A minibinder against a fungal mannose-binding lectin

Let us start with a phenylalanine. It sits in a loop of our target, a mannose-binding lectin from leotiomyceta, just beyond two glycines, a proline and a leucine, so it offers an aromatic ring beside a stretch of accessible backbone.

Here is the target: MGKQSQTDFHGENTHHPFTLYPTDGTSRVKTIEVWAGWGSGDAEGYWVLKGIQLTWFNGDVDKVYNHPKDNDKYSSYTFEKEEHASWSIRAGSRIVRFDIDTSTGHHWDCGEDGGPLFQHVANGFLVGFEGSAGWEVDYLSFRYETLD

And here is the starting minibinder, 68 residues long: VLTYAEAVRRLRAMKTDKERVRFADRLYREDDRYNLIGQAAYEEWQRAGLKSYAANIDIFLARVEALQ

The predicted pose of the binder on its target:
Amino acid sequence: MGKQSQTDFHGENTHHPFTLYPTDGTSRVKTIEVWAGWGSGDAEGYWVLKGIQLTWFNGDVDKVYNHPKDNDKYSSYTFEKEEHASWSIRAGSRIVRFDIDTSTGHHWDCGEDGGPLFQHVANGFLVGFEGSAGWEVDYLSFRYETLD
Amino acid sequence: VLTYAEAVRRLRAMKTDKERVRFADRLYREDDRYNLIGQAAYEEWQRAGLKSYAANIDIFLARVEALQ
Repeated sequence: MGKQSQTDFHGENTHHPFTLYPTDGTSRVKTIEVWAGWGSGDAEGYWVLKGIQLTWFNGDVDKVYNHPKDNDKYSSYTFEKEEHASWSIRAGSRIVRFDIDTSTGHHWDCGEDGGPLFQHVANGFLVGFEGSAGWEVDYLSFRYETLD
Repeated sequence: VLTYAEAVRRLRAMKTDKERVRFADRLYREDDRYNLIGQAAYEEWQRAGLKSYAANIDIFLARVEALQ
């Protein structure tokens, strides 16, 4: 296993802390599932990330998705075992969008265009997330295994 | 597309913080100059520990104004 790294946080550190890490601390994420939708309260009128579920290659599953709505939009990506990615993010007061380009030539994105774009914040194998969430995903940092 | 002077003028004319945020978001999408300024303003807002996201847009506006 390569070294792990952690990105800077984006978003606003409000509401409740969460982690999405594998129980062994090292398993790579196999599938990411994301729900996006209209925010509430201070996020009303903005389309933002509302939920994230991770499935790891070791079989673990965990999620943060505190305020599901029927009209939330679902998207997912399943990695091949040795497939790694370059991650870009958009964020305002909430996390808004992920974009990835993978080592196998795939592109995947979720969410919409809000906030400034931060390109290539992580490059490697996703291991997990930590941050904070209320009804939306407020604050996020990536943990990933580097390519070296 | 918009000059810095026009962007400042439009942002100042908007009546709500939500309007200003949406307009800035459009600028970020449409023009890399504004996206880079937006990144810098966002990072300054985070470092300052300011509670209101609207304060980020005030920083963005001030930075654009300094460049015109």

That phenylalanine is target F118, and the binder's helix 3 lies against it, also reaching target F9 to E12. Helix 2 runs along target D113 to P116 and touches target Y46, while helix 4 meets target G92 and S93. Every structure and binding verdict here comes from computation, not experiment. Each round makes substitutions in the parent, the best design so far.

Round 1. We begin in helix 3 with Q39L and E43M. Binder Q39 hydrogen-bonds to the backbone of target L117 and rests against F118, which binder E43 only grazes. The predicted annotation for the pair is affinity-reducing, and the parent stays. The variant cannot be placed reliably. Leucine cannot make glutamine's hydrogen bond, a plausible cost, though methionine may share the blame.

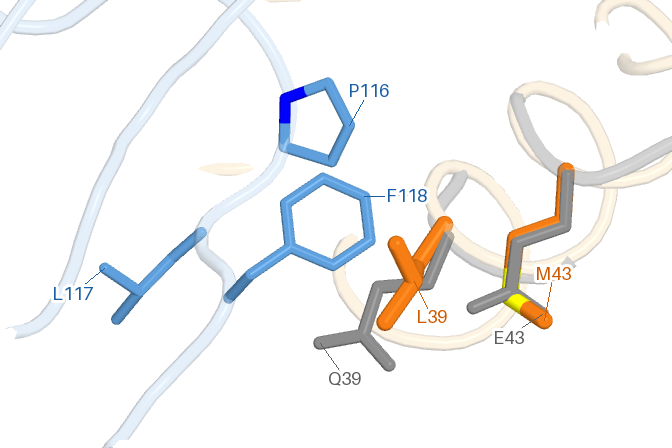
Q39L and E43M on the parent's pose near target L117 and F118, with old side chains gray, new ones orange and target residues blue. Only one of the repeated predictions is pictured each time, with dashes for its possible hydrogen bonds; a bond that most other predictions lack is treated as absent in the text.

Round 2. Next come Q39W, Y42T and Y53Q. Binder Q39 holds target L117 and F118; binder Y42, a turn along, bonds to the backbone of target G11 and G92; and Y53 in helix 4 covers target G92 and S93. What these do, basically, is reduce predicted binding, so we discard them. No dependable pose emerges. Trading two contacting rings and a glutamine probably disturbs too much, but we cannot separate the effects.

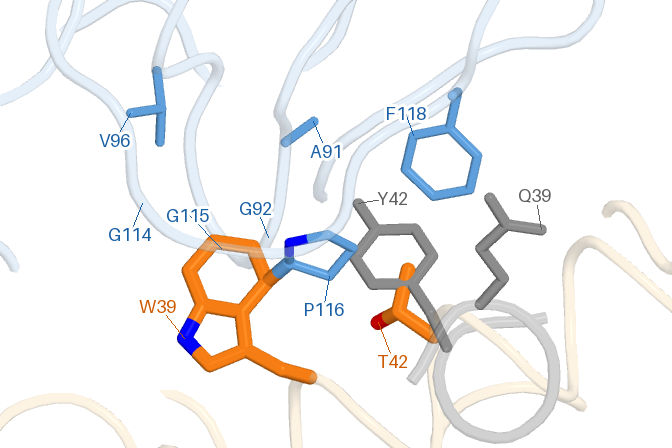
Y42T and Q39W near target A91, G92, P116 and F118.

Round 3. S52G changes a serine in the loop before helix 4 that has no lasting target contact. The variant complex is predicted to hold together far more tightly, and this design becomes the parent. The backbone of binder G52 bonds to target E12, while neighbouring binder K51 now touches E12 and bonds to the backbone of target N13. Binder Y42 shifts its contacts from target A91, G92 and P116 toward G11. Glycine's flexibility probably lets the loop settle against the target with less strain.

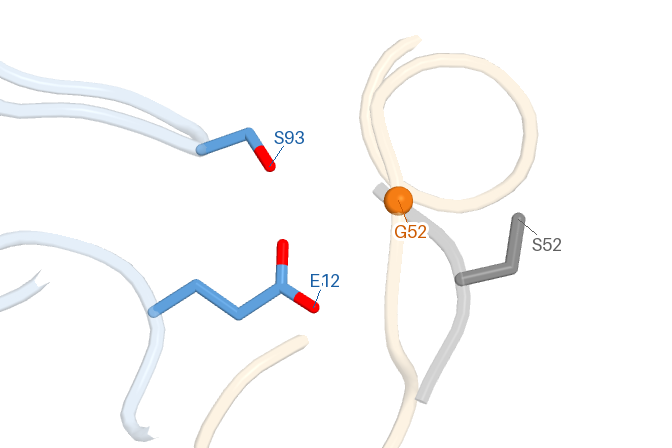
S52G beside target E12 and S93.

Round 4. Now take R29L with Y42H. Binder R29, in helix 2, leans on target D113; binder Y42 touches target H10, G11 and F118 and bonds to the G11 backbone. For predicted binding, the pair is beneficial, and both carry forward. Leucine still touches D113. Histidine keeps the G11 bond and reaches target A91 and G92, while binder Q46 gains bonds to the backbone of target F9 and G11. The smaller ring may seat helix 3 better, although this round does not isolate it.

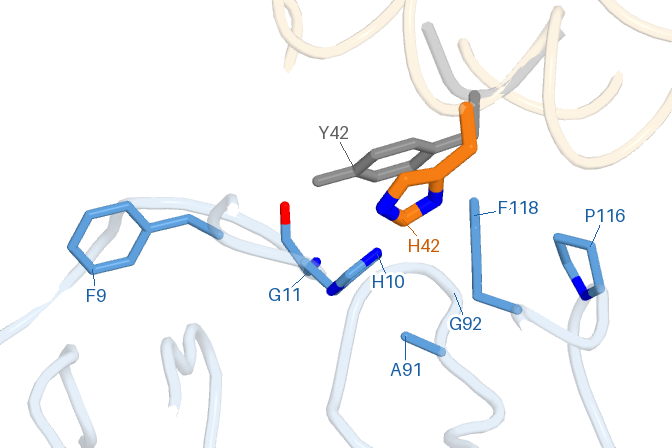
Y42H among target G11, A91, G92 and F118.

Round 5. L29R comes with N56L and I59V. Binder L29 touches target D113, while the other two, in helix 4, make no consistent contact. Given these substitutions, predicted binding rises, and all three enter the parent. The restored arginine bonds to the D113 backbone, binder L56 and Y53 meet target G92, and binder N35 picks up target P116. Binder V59 stays out of the interface. Either the hydrogen bond or the added nonpolar packing could account for the gain.

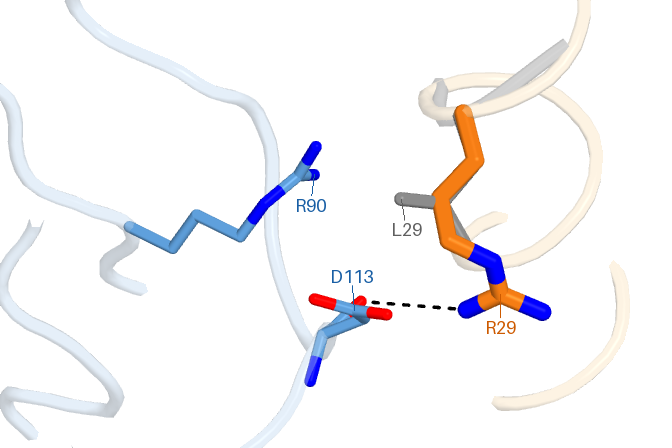
L29R beside target R90 and D113.

Round 6. Consider K18R and K51F. Binder K18, in helix 2, lies against target Y46; binder K51 touches target E12 and bonds to the N13 backbone. The computed annotation is roughly affinity-neutral, so the parent stands. Arginine adds a bond to the backbone of target E44 and contact with G45. Phenylalanine touches target E12 and T14 but gives up the N13 bond. Gains and losses may cancel, or neither may matter much.

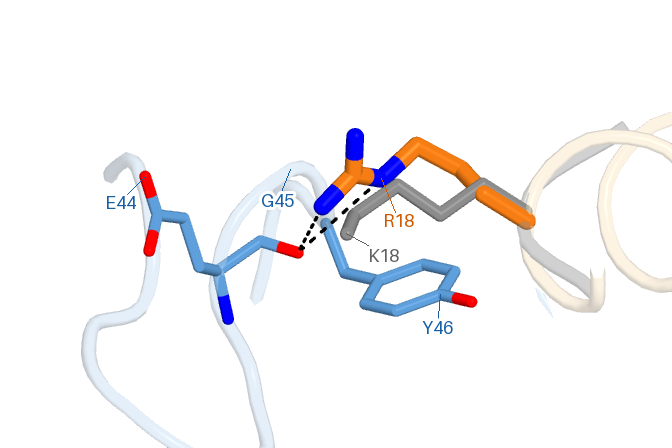
K18R beside target E44, G45 and Y46.

Round 7. R29W replaces the arginine that rests on target D113 and bonds to its backbone. What it does, basically, is cut predicted binding sharply, and we leave it behind. The model finds no convincing placement. Since leucine is tolerated here without that bond, tryptophan's rigid bulk is the likelier problem.

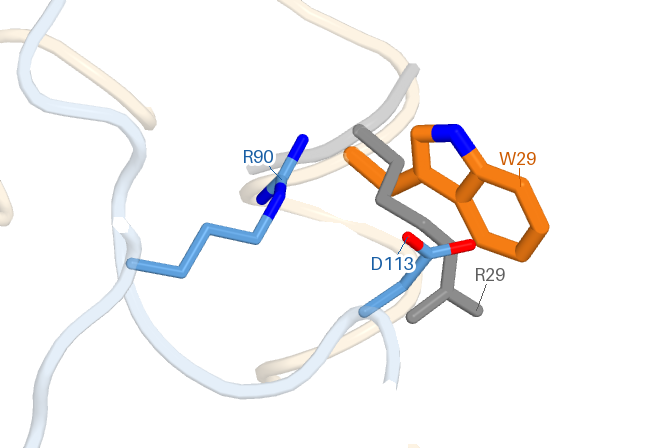
R29W on the parent's pose near target R90 and D113.

Round 8. Here we have G38T, H42F and G52N. Binder G38, in helix 3, brushes target P116; binder H42 bonds to target G11; and binder G52 bonds to target E12. This complex is modelled as far looser than the parent's, and nothing is kept. Its geometry is uncertain. Side chains in place of two glycines could bring crowding or strain, and phenylalanine lacks histidine's hydrogen-bonding atoms.

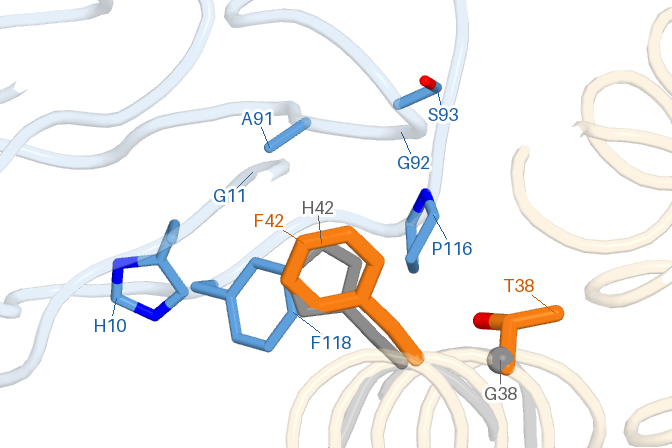
H42F and G38T on the parent's pose near target G11, G92, P116 and F118.

Round 9. H42Y and G52S restore two starting residues. The histidine sits among target H10, G11, A91, G92 and F118, and the glycine bonds to target E12. For predicted binding, the pair is very harmful, and the parent remains. Tyrosine keeps the G11 bond but loses A91 and G92, and binder Q46 lets go of target F9. Serine keeps the E12 bond, which suggests that this bond alone does not explain glycine's earlier advantage.

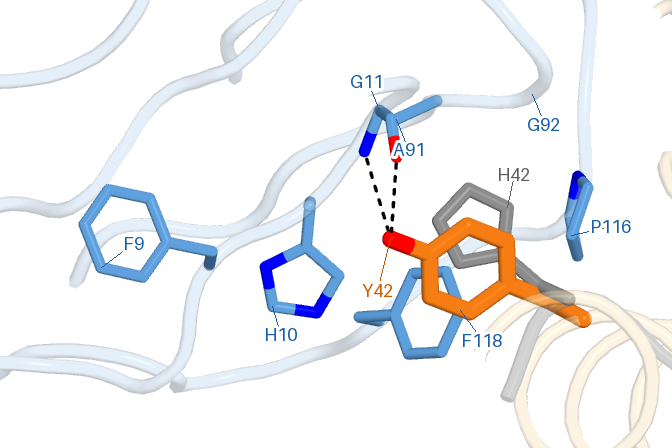
H42Y among target H10, G11, A91, G92 and F118.

Round 10. D25S shortens a helix 2 residue that touches target G114 and bonds to the G115 backbone. Given this substitution, expected binding stays about level, and we retain aspartate. Serine bonds to both glycines and touches target D113, while binder R29 swaps its bond to the D113 backbone for a salt bridge. Apparently a small polar group is enough at position 25, and extra contacts need not add up to a gain.

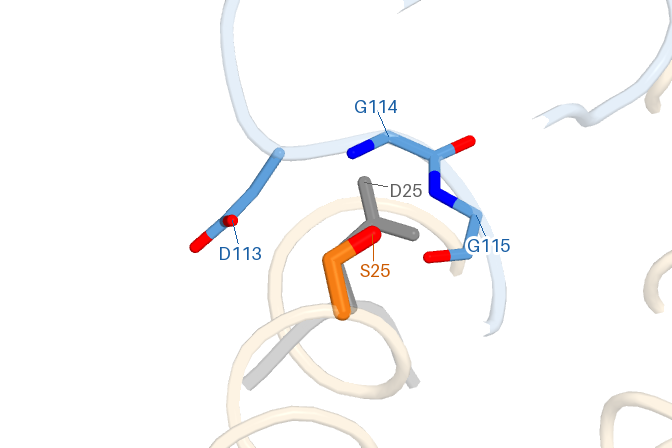
D25S beside target D113, G114 and G115.

Round 11. Now for Y28F and H42F. Binder Y28, in helix 2, lies over target G115 and P116, and binder H42 bonds to target G11. The predicted annotation is strongly affinity-reducing, so neither is adopted. Binder F28 keeps the tyrosine's contacts, but binder F42 loses the G11 bond along with target A91 and G92. Binder R29 and K51 lose their hydrogen bonds too, suggesting a poorer fit across the interface.

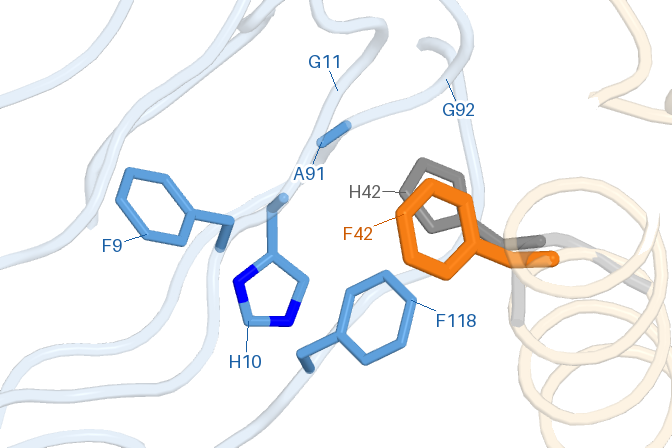
H42F among target H10, G11, A91, G92 and F118.

Round 12. D25E, Q46F and K51H all change residues that bond to target backbone: the aspartate to G115, the helix 3 glutamine to F9 and G11, and the lysine to N13. Basically, they lower computed binding a great deal, and the parent is unchanged. We have no trustworthy pose to inspect. Phenylalanine cannot replace glutamine's bonds and glutamate may be too long, but no single culprit is established.

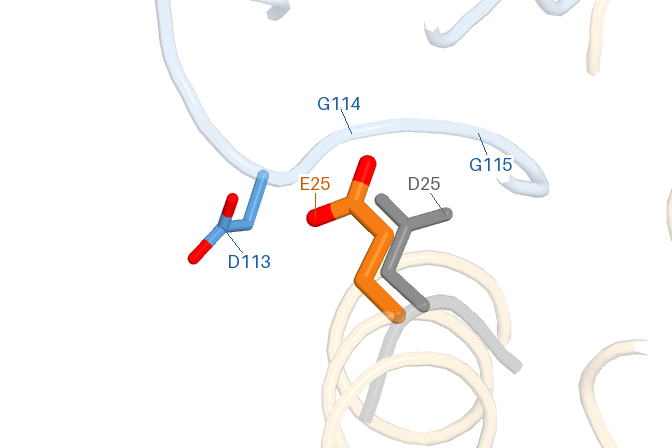
D25E near target D113, G114 and G115.

Round 13. H42F now comes alone, replacing the histidine that bonds to target G11 and touches H10, A91, G92 and F118. The complex is predicted to be less tight than the parent's, so histidine stays. Phenylalanine touches H10, G11 and F118, but loses the bond and the other two contacts, and binder N35 leaves target P116. A larger, nonpolar ring seems to fit less well. The steeper fall in round 11 suggests that Y28F carries its own cost there.

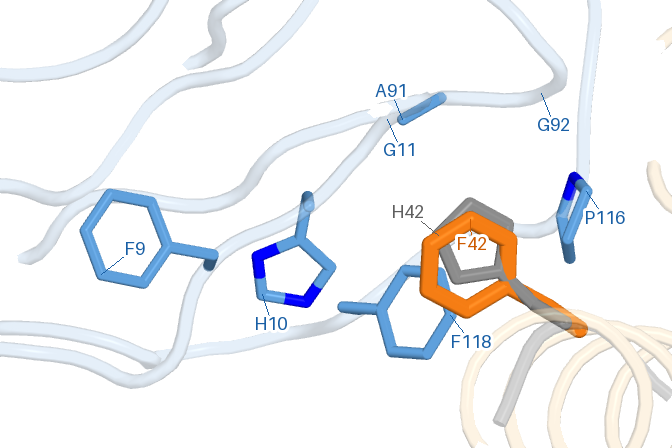
H42F near target G11, A91, G92, P116 and F118.

Round 14. H42Y alone replaces that same histidine, with its bond to target G11. For modelled binding, this is very harmful, and we keep the parent. Yet tyrosine retains the bond and every packing partner, so the contacts do not explain the result. Perhaps the space suits a five-membered ring, with phenylalanine too large and tyrosine larger still.

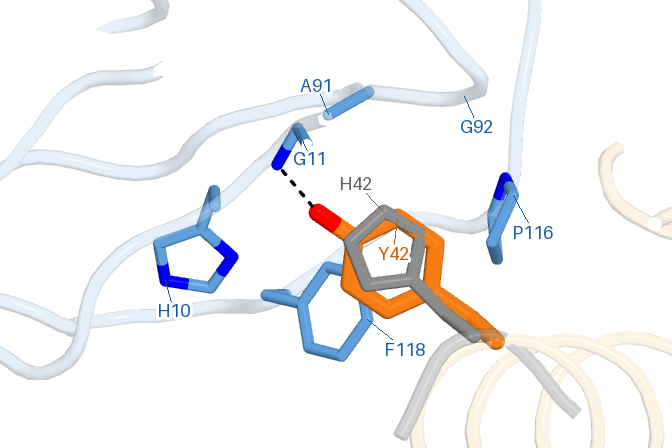
H42Y near target H10, G11, A91, G92 and F118.

Round 15. We combine Y28F, H42Y and G52S, at residues that respectively cover target G115 and P116, bond to target G11, and bond to target E12. Given all three, predicted binding drops steeply, and none carries forward. Binder F28 and S52 preserve the old contacts. Binder Y42 adds a bond to target F9 but leaves A91 and G92, and binder Q46 loses its G11 bond. Judging from round 14, the tyrosine could be enough to cause this.

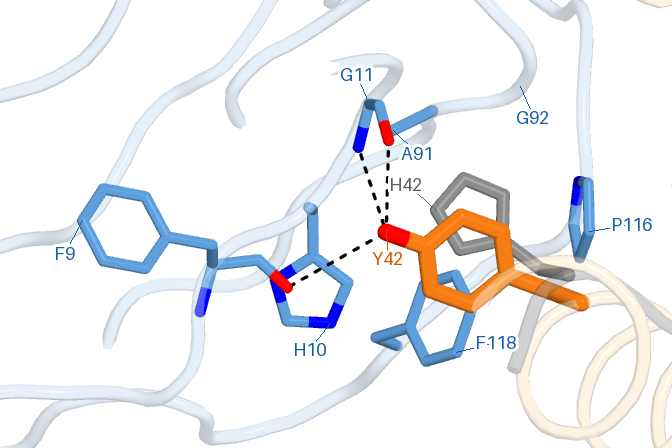
H42Y beside target F9, H10, G11 and F118.

Round 16. Y28R puts arginine where a ring lies over target G115 and P116. The computed annotation is strongly affinity-reducing, and tyrosine stays. No clear binding arrangement is found. Glycine and proline offer an uncharged surface suited to a flat ring, and a flexible, charged chain probably covers it poorly.

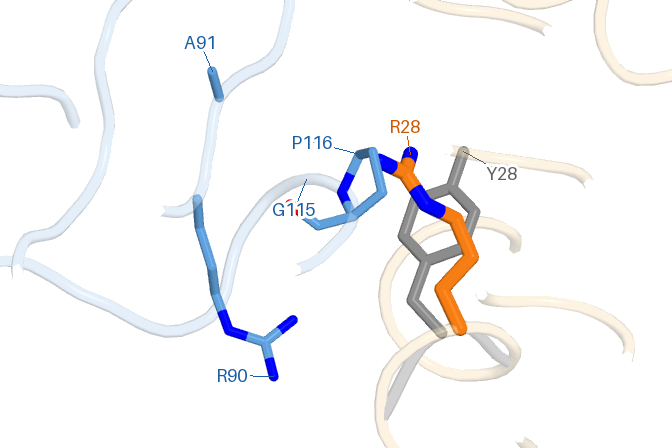
Y28R on the parent's pose near target R90, G115 and P116.

Round 17. Take Y28D, N35L and K51R together. Binder Y28 covers target G115 and P116; binder N35, in helix 3, touches P116 and bonds to the backbone of target L117; binder K51 holds target E12 and N13. What they do, basically, is weaken predicted binding greatly, so we set them aside. The binder shifts, none of the new residues keeps a stable contact, and binder H42 leaves target A91 and G92. Losing both the ring and the amide may release the proline's loop.

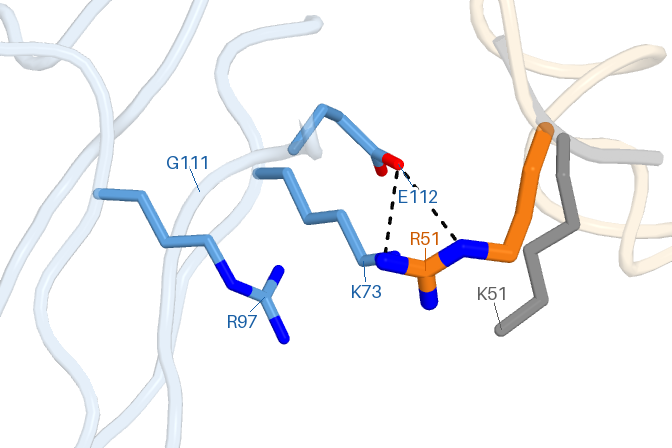
K51R with the parent laid onto the variant's pose, showing target K73, R97, G111 and E112.

Round 18. D25T and N35F change the residues bonded to the backbone of target G115 and L117, respectively. The resulting complex is expected to be far weaker than the parent's, and the parent stands. Its pose is unresolved. Phenylalanine adds bulk and cannot make asparagine's bond, making it the likelier cause, though branched threonine may not fit where serine does.

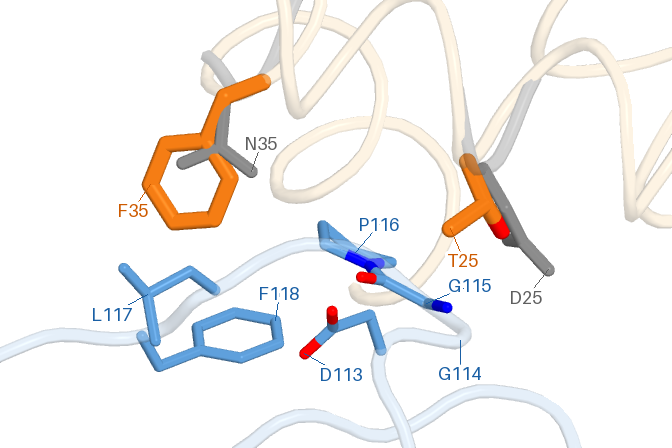
N35F and D25T on the parent's pose along target D113 to F118.

So the best design is the one from round 5, carrying Y42H, S52G, N56L and I59V. It is predicted to bind far better than the start, and its interface is modelled with confidence.

Here is its sequence: VLTYAEAVRRLRAMKTDKERVRFADRLYREDDRYNLIGQAAHEEWQRAGLKGYAALIDVFLARVEALQ

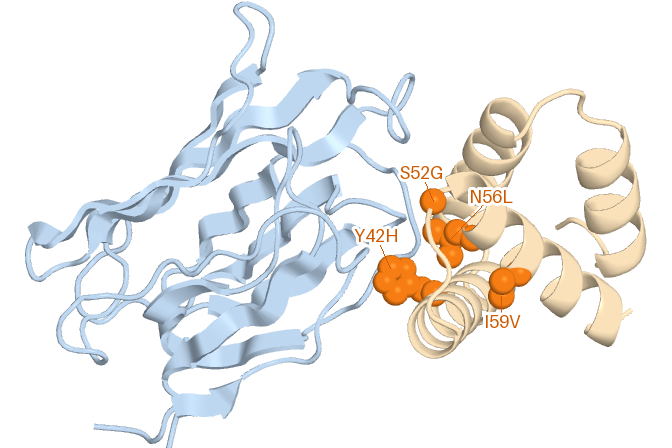
The whole final complex, with the target pale blue, the binder pale orange and side chains that differ from the start as orange spheres.

What, then, does this target want? The predictions favor a binder that hydrogen-bonds to loop backbone and fits closely around it. The clearest preferences are histidine at binder position 42, between target G11, G92 and F118, and glycine at binder position 52, beside target E12. On helix 2, they favor tyrosine at 28 over target G115 and P116, a small polar residue at 25, and arginine at 29, where leucine is also tolerated.

With less certainty, because these positions change only in combinations, they favor the amides of binder N35, Q39 and Q46 facing target backbone, lysine at 51, and binder Y53 and L56 against target G92. They argue against six-membered rings at 42, tryptophan at 29, a charge at 28 and, tentatively, nonpolar replacements for the amides that hold the target's backbone.